# Nanobody designs against KdsC

The target is bacterial 3-deoxy-D-manno-octulosonate 8-phosphate phosphatase, KdsC.

Target sequence: MTKKLNFSDIEILVFDVDGVLTDGKIYLSENGVETKTFFAHDGAGMKLAKKSGLKVGMISARTSHAASLRAKELGVDFYIEGCKDKYKALKPLLEEFKIDVKNLFYMGDDIVDIELLKLAAISATVPNAPEYIKDCADFVTSKNGGCGAVREVCDIILKEKGLLLKFLNSL

Starting nanobody, numbered sequentially along the chain: QVQLQESGGGLVQAGGSLRLSCKASGISVKNYLVTWYRQAPGKERELVALIAPYDLTDTVDSVKGRFTISRDNVQNTVYLEMNNLKPEDTAVYYCNALNGERDETYWGQGTQVTVSS

Predicted starting complex, target first:
Amino acid sequence: MTKKLNFSDIEILVFDVDGVLTDGKIYLSENGVETKTFFAHDGAGMKLAKKSGLKVGMISARTSHAASLRAKELGVDFYIEGCKDKYKALKPLLEEFKIDVKNLFYMGDDIVDIELLKLAAISATVPNAPEYIKDCADFVTSKNGGCGAVREVCDIILKEKGLLLKFLNSL
Amino acid sequence: QVQLQESGGGLVQAGGSLRLSCKASGISVKNYLVTWYRQAPGKERELVALIAPYDLTDTVDSVKGRFTISRDNVQNTVYLEMNNLKPEDTAVYYCNALNGERDETYWGQGTQVTVSS
Repeated sequence: MTKKLNFSDIEILVFDVDGVLTDGKIYLSENGVETKTFFAHDGAGMKLAKKSGLKVGMISARTSHAASLRAKELGVDFYIEGCKDKYKALKPLLEEFKIDVKNLFYMGDDIVDIELLKLAAISATVPNAPEYIKDCADFVTSKNGGCGAVREVCDIILKEKGLLLKFLNSL
Repeated sequence: QVQLQESGGGLVQAGGSLRLSCKASGISVKNYLVTWYRQAPGKERELVALIAPYDLTDTVDSVKGRFTISRDNVQNTVYLEMNNLKPEDTAVYYCNALNGERDETYWGQGTQVTVSS
């Protein structure tokens, strides 16, 4: 990250699932069952962000029971799956929360994410993303998807907003 | 069984330095949000500094520039380097380790720091 980013207006964090919350690998069984692995540190970061007053959401172009279970387990504010156009799917929820794209943080890693990476007030991607995706994001995490990338983002945003110290001071 | 053990406290004159250690067993500190708190007699416990799993750190304004938090993953220990100590830094210092995913939180028993004028 070579430029100063202003997180003060960020009110909602939205994360892609595959390649961001996961390592992006597809684990298919002989029965066609798709398996995903999630990283506990990423979940802890998302929970901290919610406890600190931010909205947290997950979005996926794919349909996945595993991702739905993870969303429920984490208690995210929303999970959108099976969408072909992520911004079109997200826009009604932003309106419902009375939140604009100027308050949006978005993290994604592939072509379907380009529109949101450009529209969000602040956006990030992962080291494994293609260069043309990195060119659309405001910064690239040091940790890979499914391996701490989301936790890194949550900690940065919470620190920069002063919310991490505020939350911990209430313990 | 999880334990956090603070050490390195003591009596020091104003302007002096101390290094506090929080050695953990039963957890790997690299996986936790580790925070130093302090509590002076008759006062509420206050946060001093934190270190997150990927070495993001922060300190409160009252100690910024004087205190530095760091982590040694091999020794499984978090440090608080305290420089230019003042009498108002006198307190019992506690470390805390938090994993919000599982609602795990652990506290040490504390170490006394006394700064004489």

All structures and binding outcomes here are computed predictions, and none has been measured.

## G100A

This design carries G100A and is predicted to outperform the starting sequence in binding KdsC. In the binder's CDR3, Gly100 only grazes target Ala44 and Lys47, whereas alanine packs against Ala44 and Leu48. The added methyl probably fills a small nonpolar space on this helix, outweighing the loss of binder Glu101's hydrogen bond to the Ala44 backbone and binder Asp103's salt bridge with target Lys51. This design becomes the parent sequence.

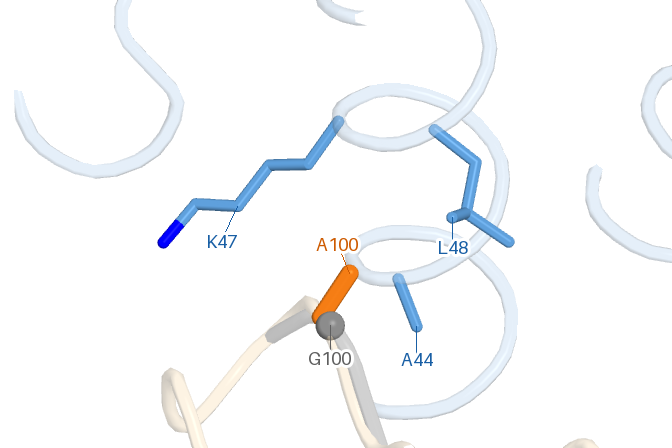
G100A beside target Ala44, Lys47 and Leu48, with the old side chain gray, the new one orange and target residues blue. Dashes in these pictures mark polar contacts in a single prediction; only those that persist from model to model count as bonds in the text.

## D58E and L98F

Compared with the parent sequence, D58E with L98F produces looser predicted binding. In CDR2, Asp58 lies against target Lys159 and Leu165, but the longer glutamate keeps only Leu165. In CDR3, Phe98 packs against target Phe167, which leucine only brushes. Either replacement could be responsible, and neither is kept.

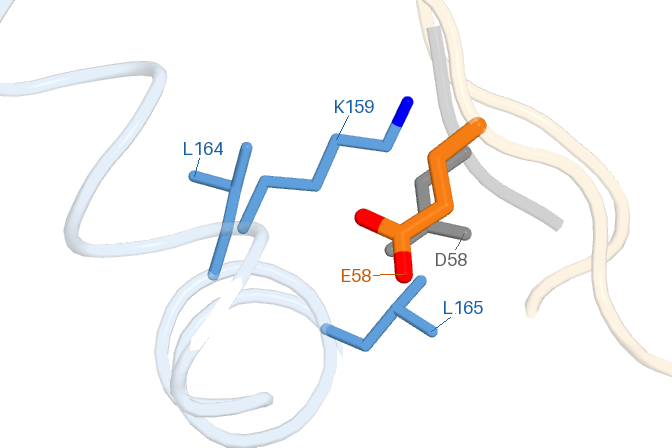
D58E with target Lys159, Leu164 and Leu165.

## Y54F

For the Y54F design, predicted affinity rises relative to the parent sequence. This CDR2 ring still rests on target Lys143, Gly148 and Arg151, while its hydrogen bond to His41 gives way to packing. Binder Pro53 also gains contact with His41, suggesting that the histidine is better served here by nonpolar contact than by the hydroxyl. Y54F is carried forward.

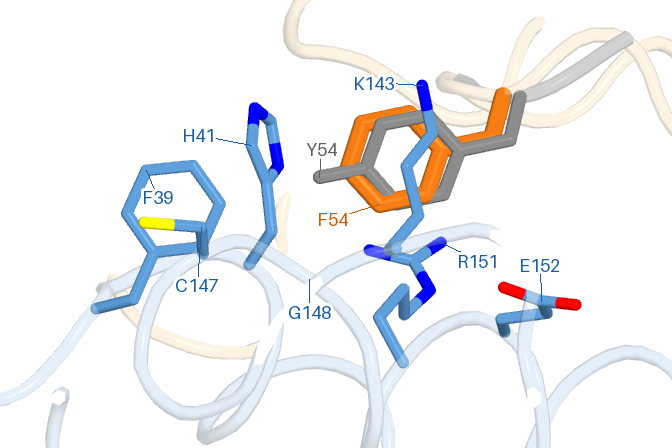
Y54F among target His41, Lys143, Gly148 and Arg151.

## P53D

Within the binder, P53D leaves predicted affinity about the same. Aspartate retains proline's packing against target His41 and Arg151, adding a hydrogen bond to the former and a salt bridge to the latter. Binder Phe54 trades His41 for target Glu152. The cost of stripping water from a carboxylate may cancel the new bonds. The parent sequence stands.

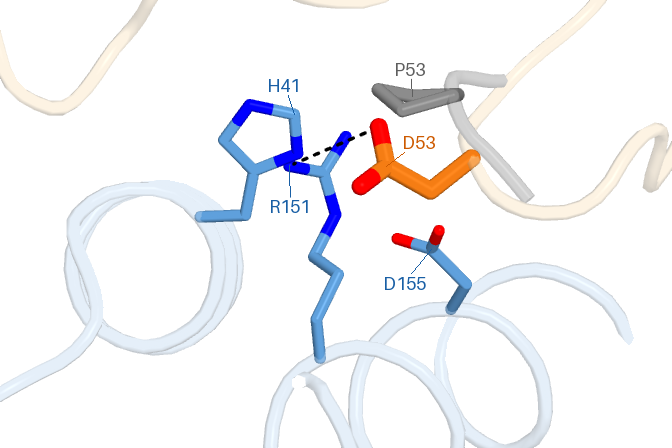
P53D near target His41, Arg151 and Asp155.

## A52L and P53V

Consider A52L with P53V: the pair is predicted to help binding. In CDR2, Ala52 scarcely reaches target Arg151 and Asp155, while leucine packs against Asp155 and Leu164. Val53 keeps proline's partners, and binder Leu56 loses target Ile156. Better filling at position 52 is a plausible explanation, although neither replacement is tested alone. Both join the parent sequence.

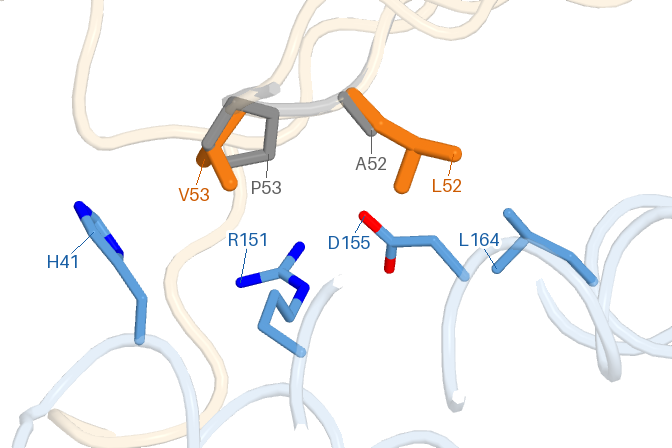
A52L and P53V with target His41, Arg151, Asp155 and Leu164.

## T35I and F54L

The T35I and F54L replacements severely compromise predicted affinity. In CDR1, Ile35 packs against target Leu168, which threonine only skims. Leu54 keeps target Lys143 and Arg151 and gains Glu152, but gives up His41 and Gly148. Binder Asn31, Tyr37 and Leu47 also lose packing against target His41, Leu168 and Asn169, respectively. Removing the ring may unsettle the interface, though Ile35 could contribute. Both are dropped.

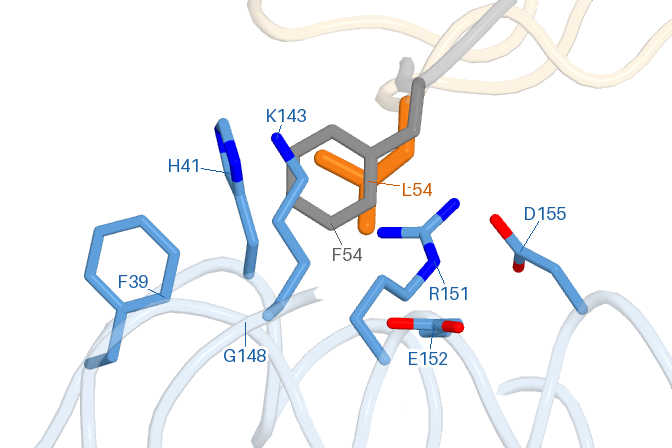
F54L among target His41, Lys143, Gly148, Arg151 and Glu152.

## V53I

The design carrying V53I roughly matches the parent sequence in predicted binding. Isoleucine meets target His41 and Arg151 just as valine does, while binder Phe54 loses His41. The extra carbon finds no new partner, and Val53 stays.

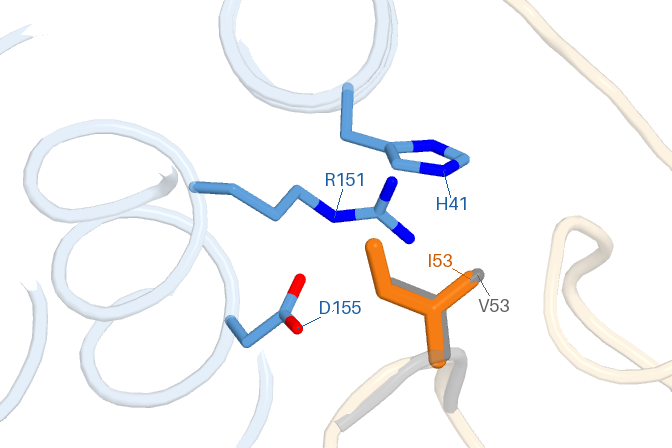
V53I beside target His41, Arg151 and Asp155.

## L52W and D58Q

Against the parent sequence, L52W with D58Q produces much looser modelled binding. Trp52 adds target Lys159 to leucine's partners, Asp155 and Leu164, and Gln58 preserves aspartate's packing. Elsewhere, binder Leu47 loses target Asn169 and binder Ala100 loses target Ala44. The bulky indole may shift the binder, or removing the negative charge near Lys159 may be costly. Neither replacement is retained.

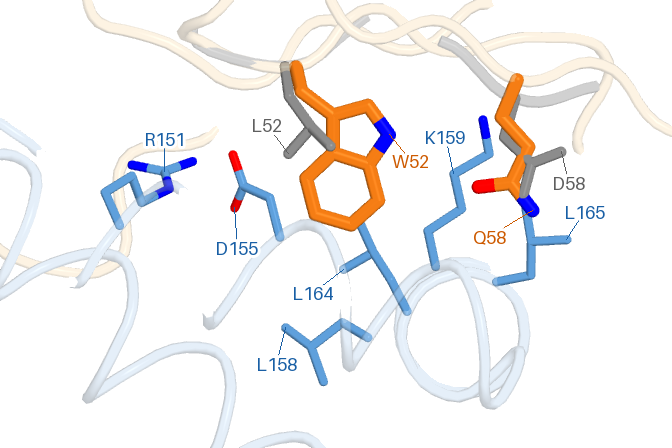
L52W and D58Q with target Asp155, Lys159, Leu164 and Leu165.

## V53Q

For the V53Q design, predicted affinity falls sharply. Glutamine maintains valine's packing against target His41 and Arg151 and adds a hydrogen bond to Arg151. Farther away, binder Leu47 loses target Asn169, binder Ala100 trades target Ala44 for Lys51, and binder Glu101 regains its bond to the Ala44 backbone. Since aspartate is tolerated here in an earlier parent sequence, length seems a likelier problem than polarity alone. Valine remains.

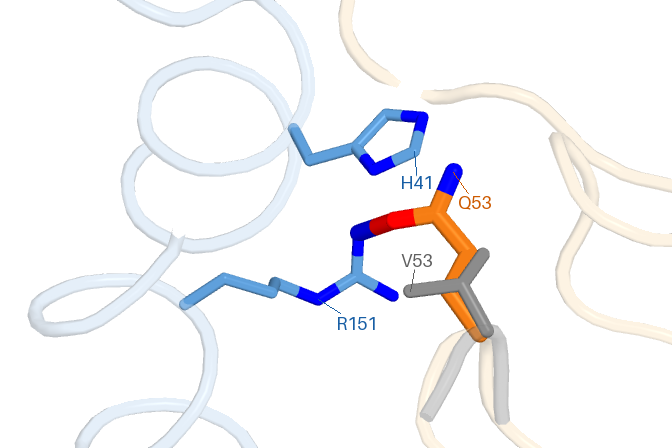
V53Q between target His41 and Arg151.

## T57V

Within the binder's CDR2, T57V does not appreciably alter expected affinity. Both residues hydrogen-bond to target Lys159 through their own backbone, which probably explains why exchanging the side-chain hydroxyl for a methyl matters so little. The parent sequence keeps Thr57.

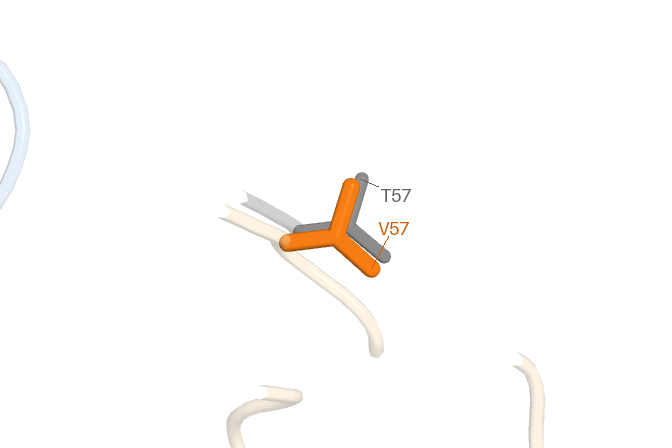
T57V, with no target residue close enough to be drawn.

## L50I and D58L

Take L50I with D58L: together they hurt predicted binding. In CDR2, Leu50 lies against target Leu164 and Leu165, whereas isoleucine meets Leu164 and Leu168. Leu58 still contacts target Lys159 and Leu165 but cannot complement the lysine's charge, and binder Leu47 loses target Asn169. Either the altered branching or the missing charge could explain the result. Both replacements are set aside.

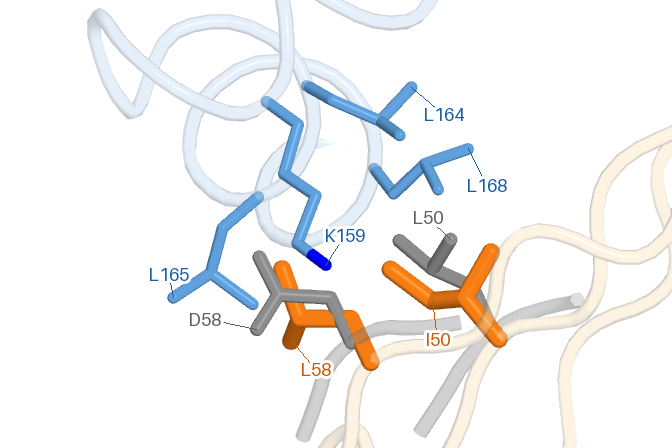
L50I and D58L near target Lys159, Leu164, Leu165 and Leu168.

## L50M and F54S

The L50M and F54S replacements greatly compromise computed affinity. Met50 keeps leucine's partners and adds target Leu168. Ser54 hydrogen-bonds to target Asp155 but abandons the ring's whole site of His41, Lys143, Gly148 and Arg151. Among other shifts, binder Thr57 loses its bond to target Lys159, and binder Asp58 loses target Leu165. This suggests that CDR2 rearranges without the ring, though methionine's share is unresolved. Neither is kept.

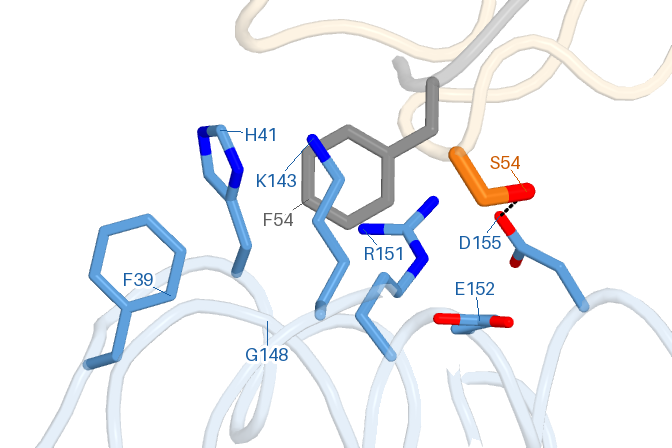
F54S among target His41, Lys143, Gly148, Arg151 and Asp155.

## L52I and F54I

This design carries L52I and F54I and is predicted to underperform the parent sequence by a wide margin. In the parent sequence, Leu52 contacts target Asp155 and Leu164, and Phe54 occupies the site around His41 and Arg151. The new complex cannot be modelled reliably, so its contacts offer no explanation. Both replacements are discarded.

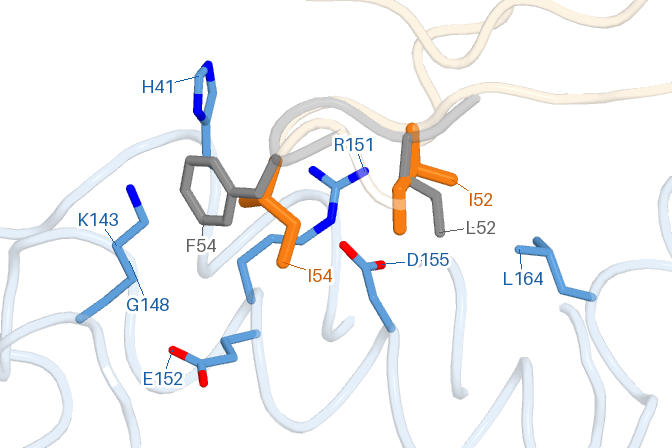
L52I and F54I with target His41, Lys143, Arg151, Asp155 and Leu164.

## L50A and L56M

Compared with the parent sequence, L50A with L56M produces tighter predicted binding. Ala50 gives up leucine's packing against target Leu164 and Leu165 and only brushes Leu168. Also in CDR2, Met56 keeps target Asp155 and Lys159 and recovers the Ile156 contact lost earlier. Flexible methionine may fit this helix better, or a smaller residue at position 50 may ease crowding; the pair does not separate these effects. Both are carried forward.

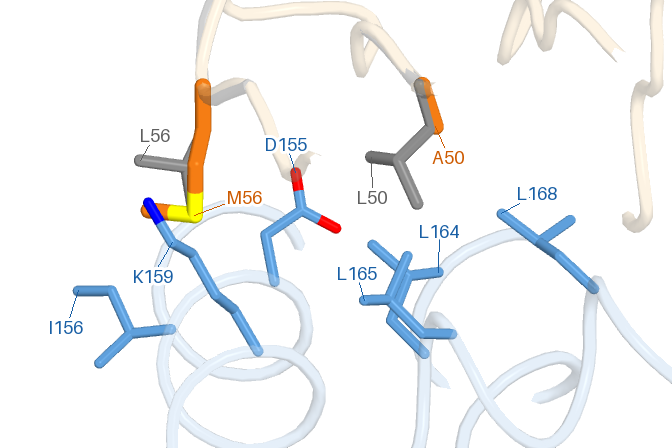
L50A and L56M with target Asp155, Ile156, Lys159, Leu164, Leu165 and Leu168.

## V53L

For the V53L design, predicted affinity falls relative to the parent sequence. Leucine retains target His41 and Arg151, but binder Phe54 exchanges His41 for target Glu152, and binder Ala100 loses target Ala44. Binder Glu101 gains target Gly43 and binder Asp103 regains its salt bridge with target Lys51, apparently without compensating. Leucine's longer reach may disturb the neighboring ring. Val53 stays.

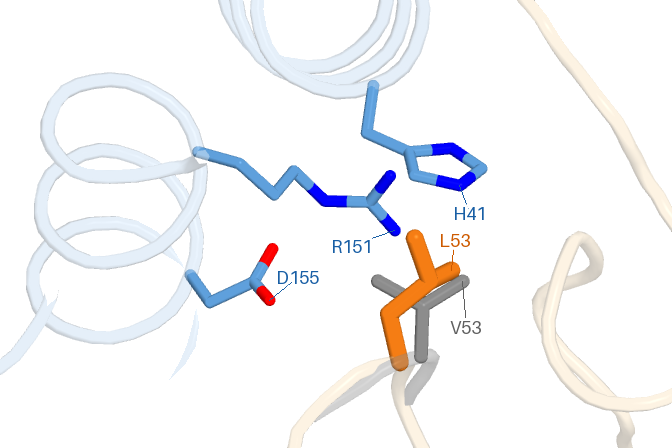
V53L beside target His41, Arg151 and Asp155.

## L98V

Within the binder, L98V decreases predicted affinity. Leu98 packs against target Phe167 in the current parent sequence, while valine makes only glancing contact with Leu171. Binder Glu101 picks up target Gly43, but the shorter side chain probably leaves useful hydrophobic surface uncovered. Leu98 is retained.

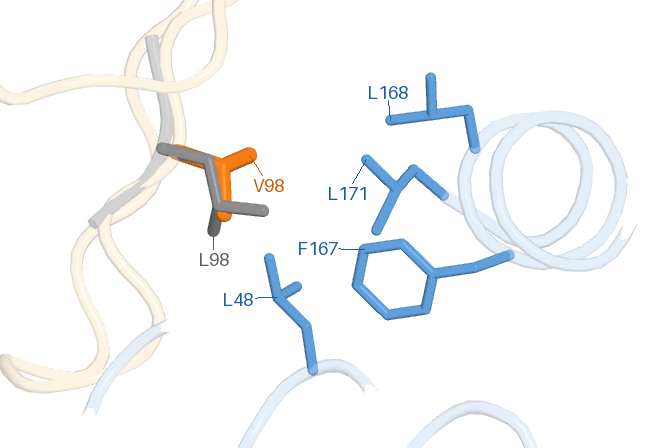
L98V among target Leu48, Phe167, Leu168 and Leu171.

## The resulting design

The best design combines L50A, A52L, P53V, Y54F, L56M and G100A. It is predicted to bind far better than the starting nanobody, and its interface is modelled with confidence.

Final sequence: QVQLQESGGGLVQAGGSLRLSCKASGISVKNYLVTWYRQAPGKERELVAAILVFDMTDTVDSVKGRFTISRDNVQNTVYLEMNNLKPEDTAVYYCNALNAERDETYWGQGTQVTVSS

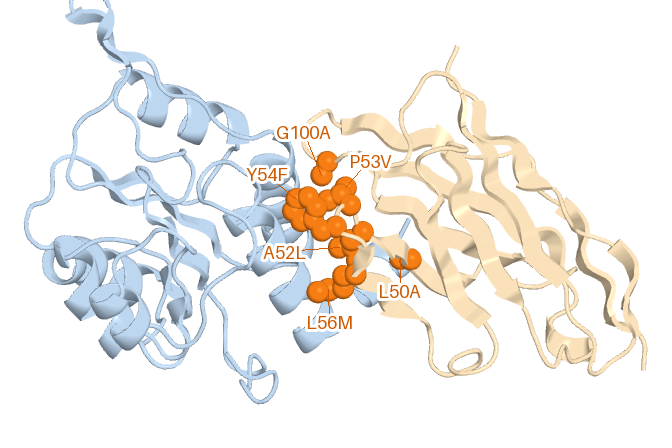
The whole final complex, with the target pale blue, the binder pale orange and side chains that differ from the start as orange spheres.

## What the predictions favor against KdsC

CDR2 carries much of the interface, and the predictions favor closely fitted nonpolar side chains there. Phenylalanine suits binder position 54, against target His41, Lys143, Gly148 and Arg151. Every design without a ring there fares far worse, although each includes a second replacement. Position 53 favors a compact residue such as valine and tolerates isoleucine, while leucine and especially glutamine are best avoided. Leu52 and Met56 cover the target surface around Asp155, Ile156 and Leu164, with their support coming from the pairings with Val53 and Ala50, respectively.

In CDR3, the predictions favor alanine over glycine at position 100, against target Ala44 and Leu48, and leucine's reach toward Phe167 at position 98. Binder Asp58 is worth keeping beside target Lys159, though its alternatives appear only in pairs, and position 57 contributes through its backbone.

Several unvaried binder residues complete the modelled interface. Asn31 meets target His41, Glu101 pairs with target Arg70, and Leu33 joins framework residues Tyr37, Arg45 and Leu47 along the target's C-terminal stretch. Added hydrogen bonds, salt bridges or bulk do not by themselves improve predicted binding, so the predictions favor modest gains in packing that leave Phe54 and Ala100 seated.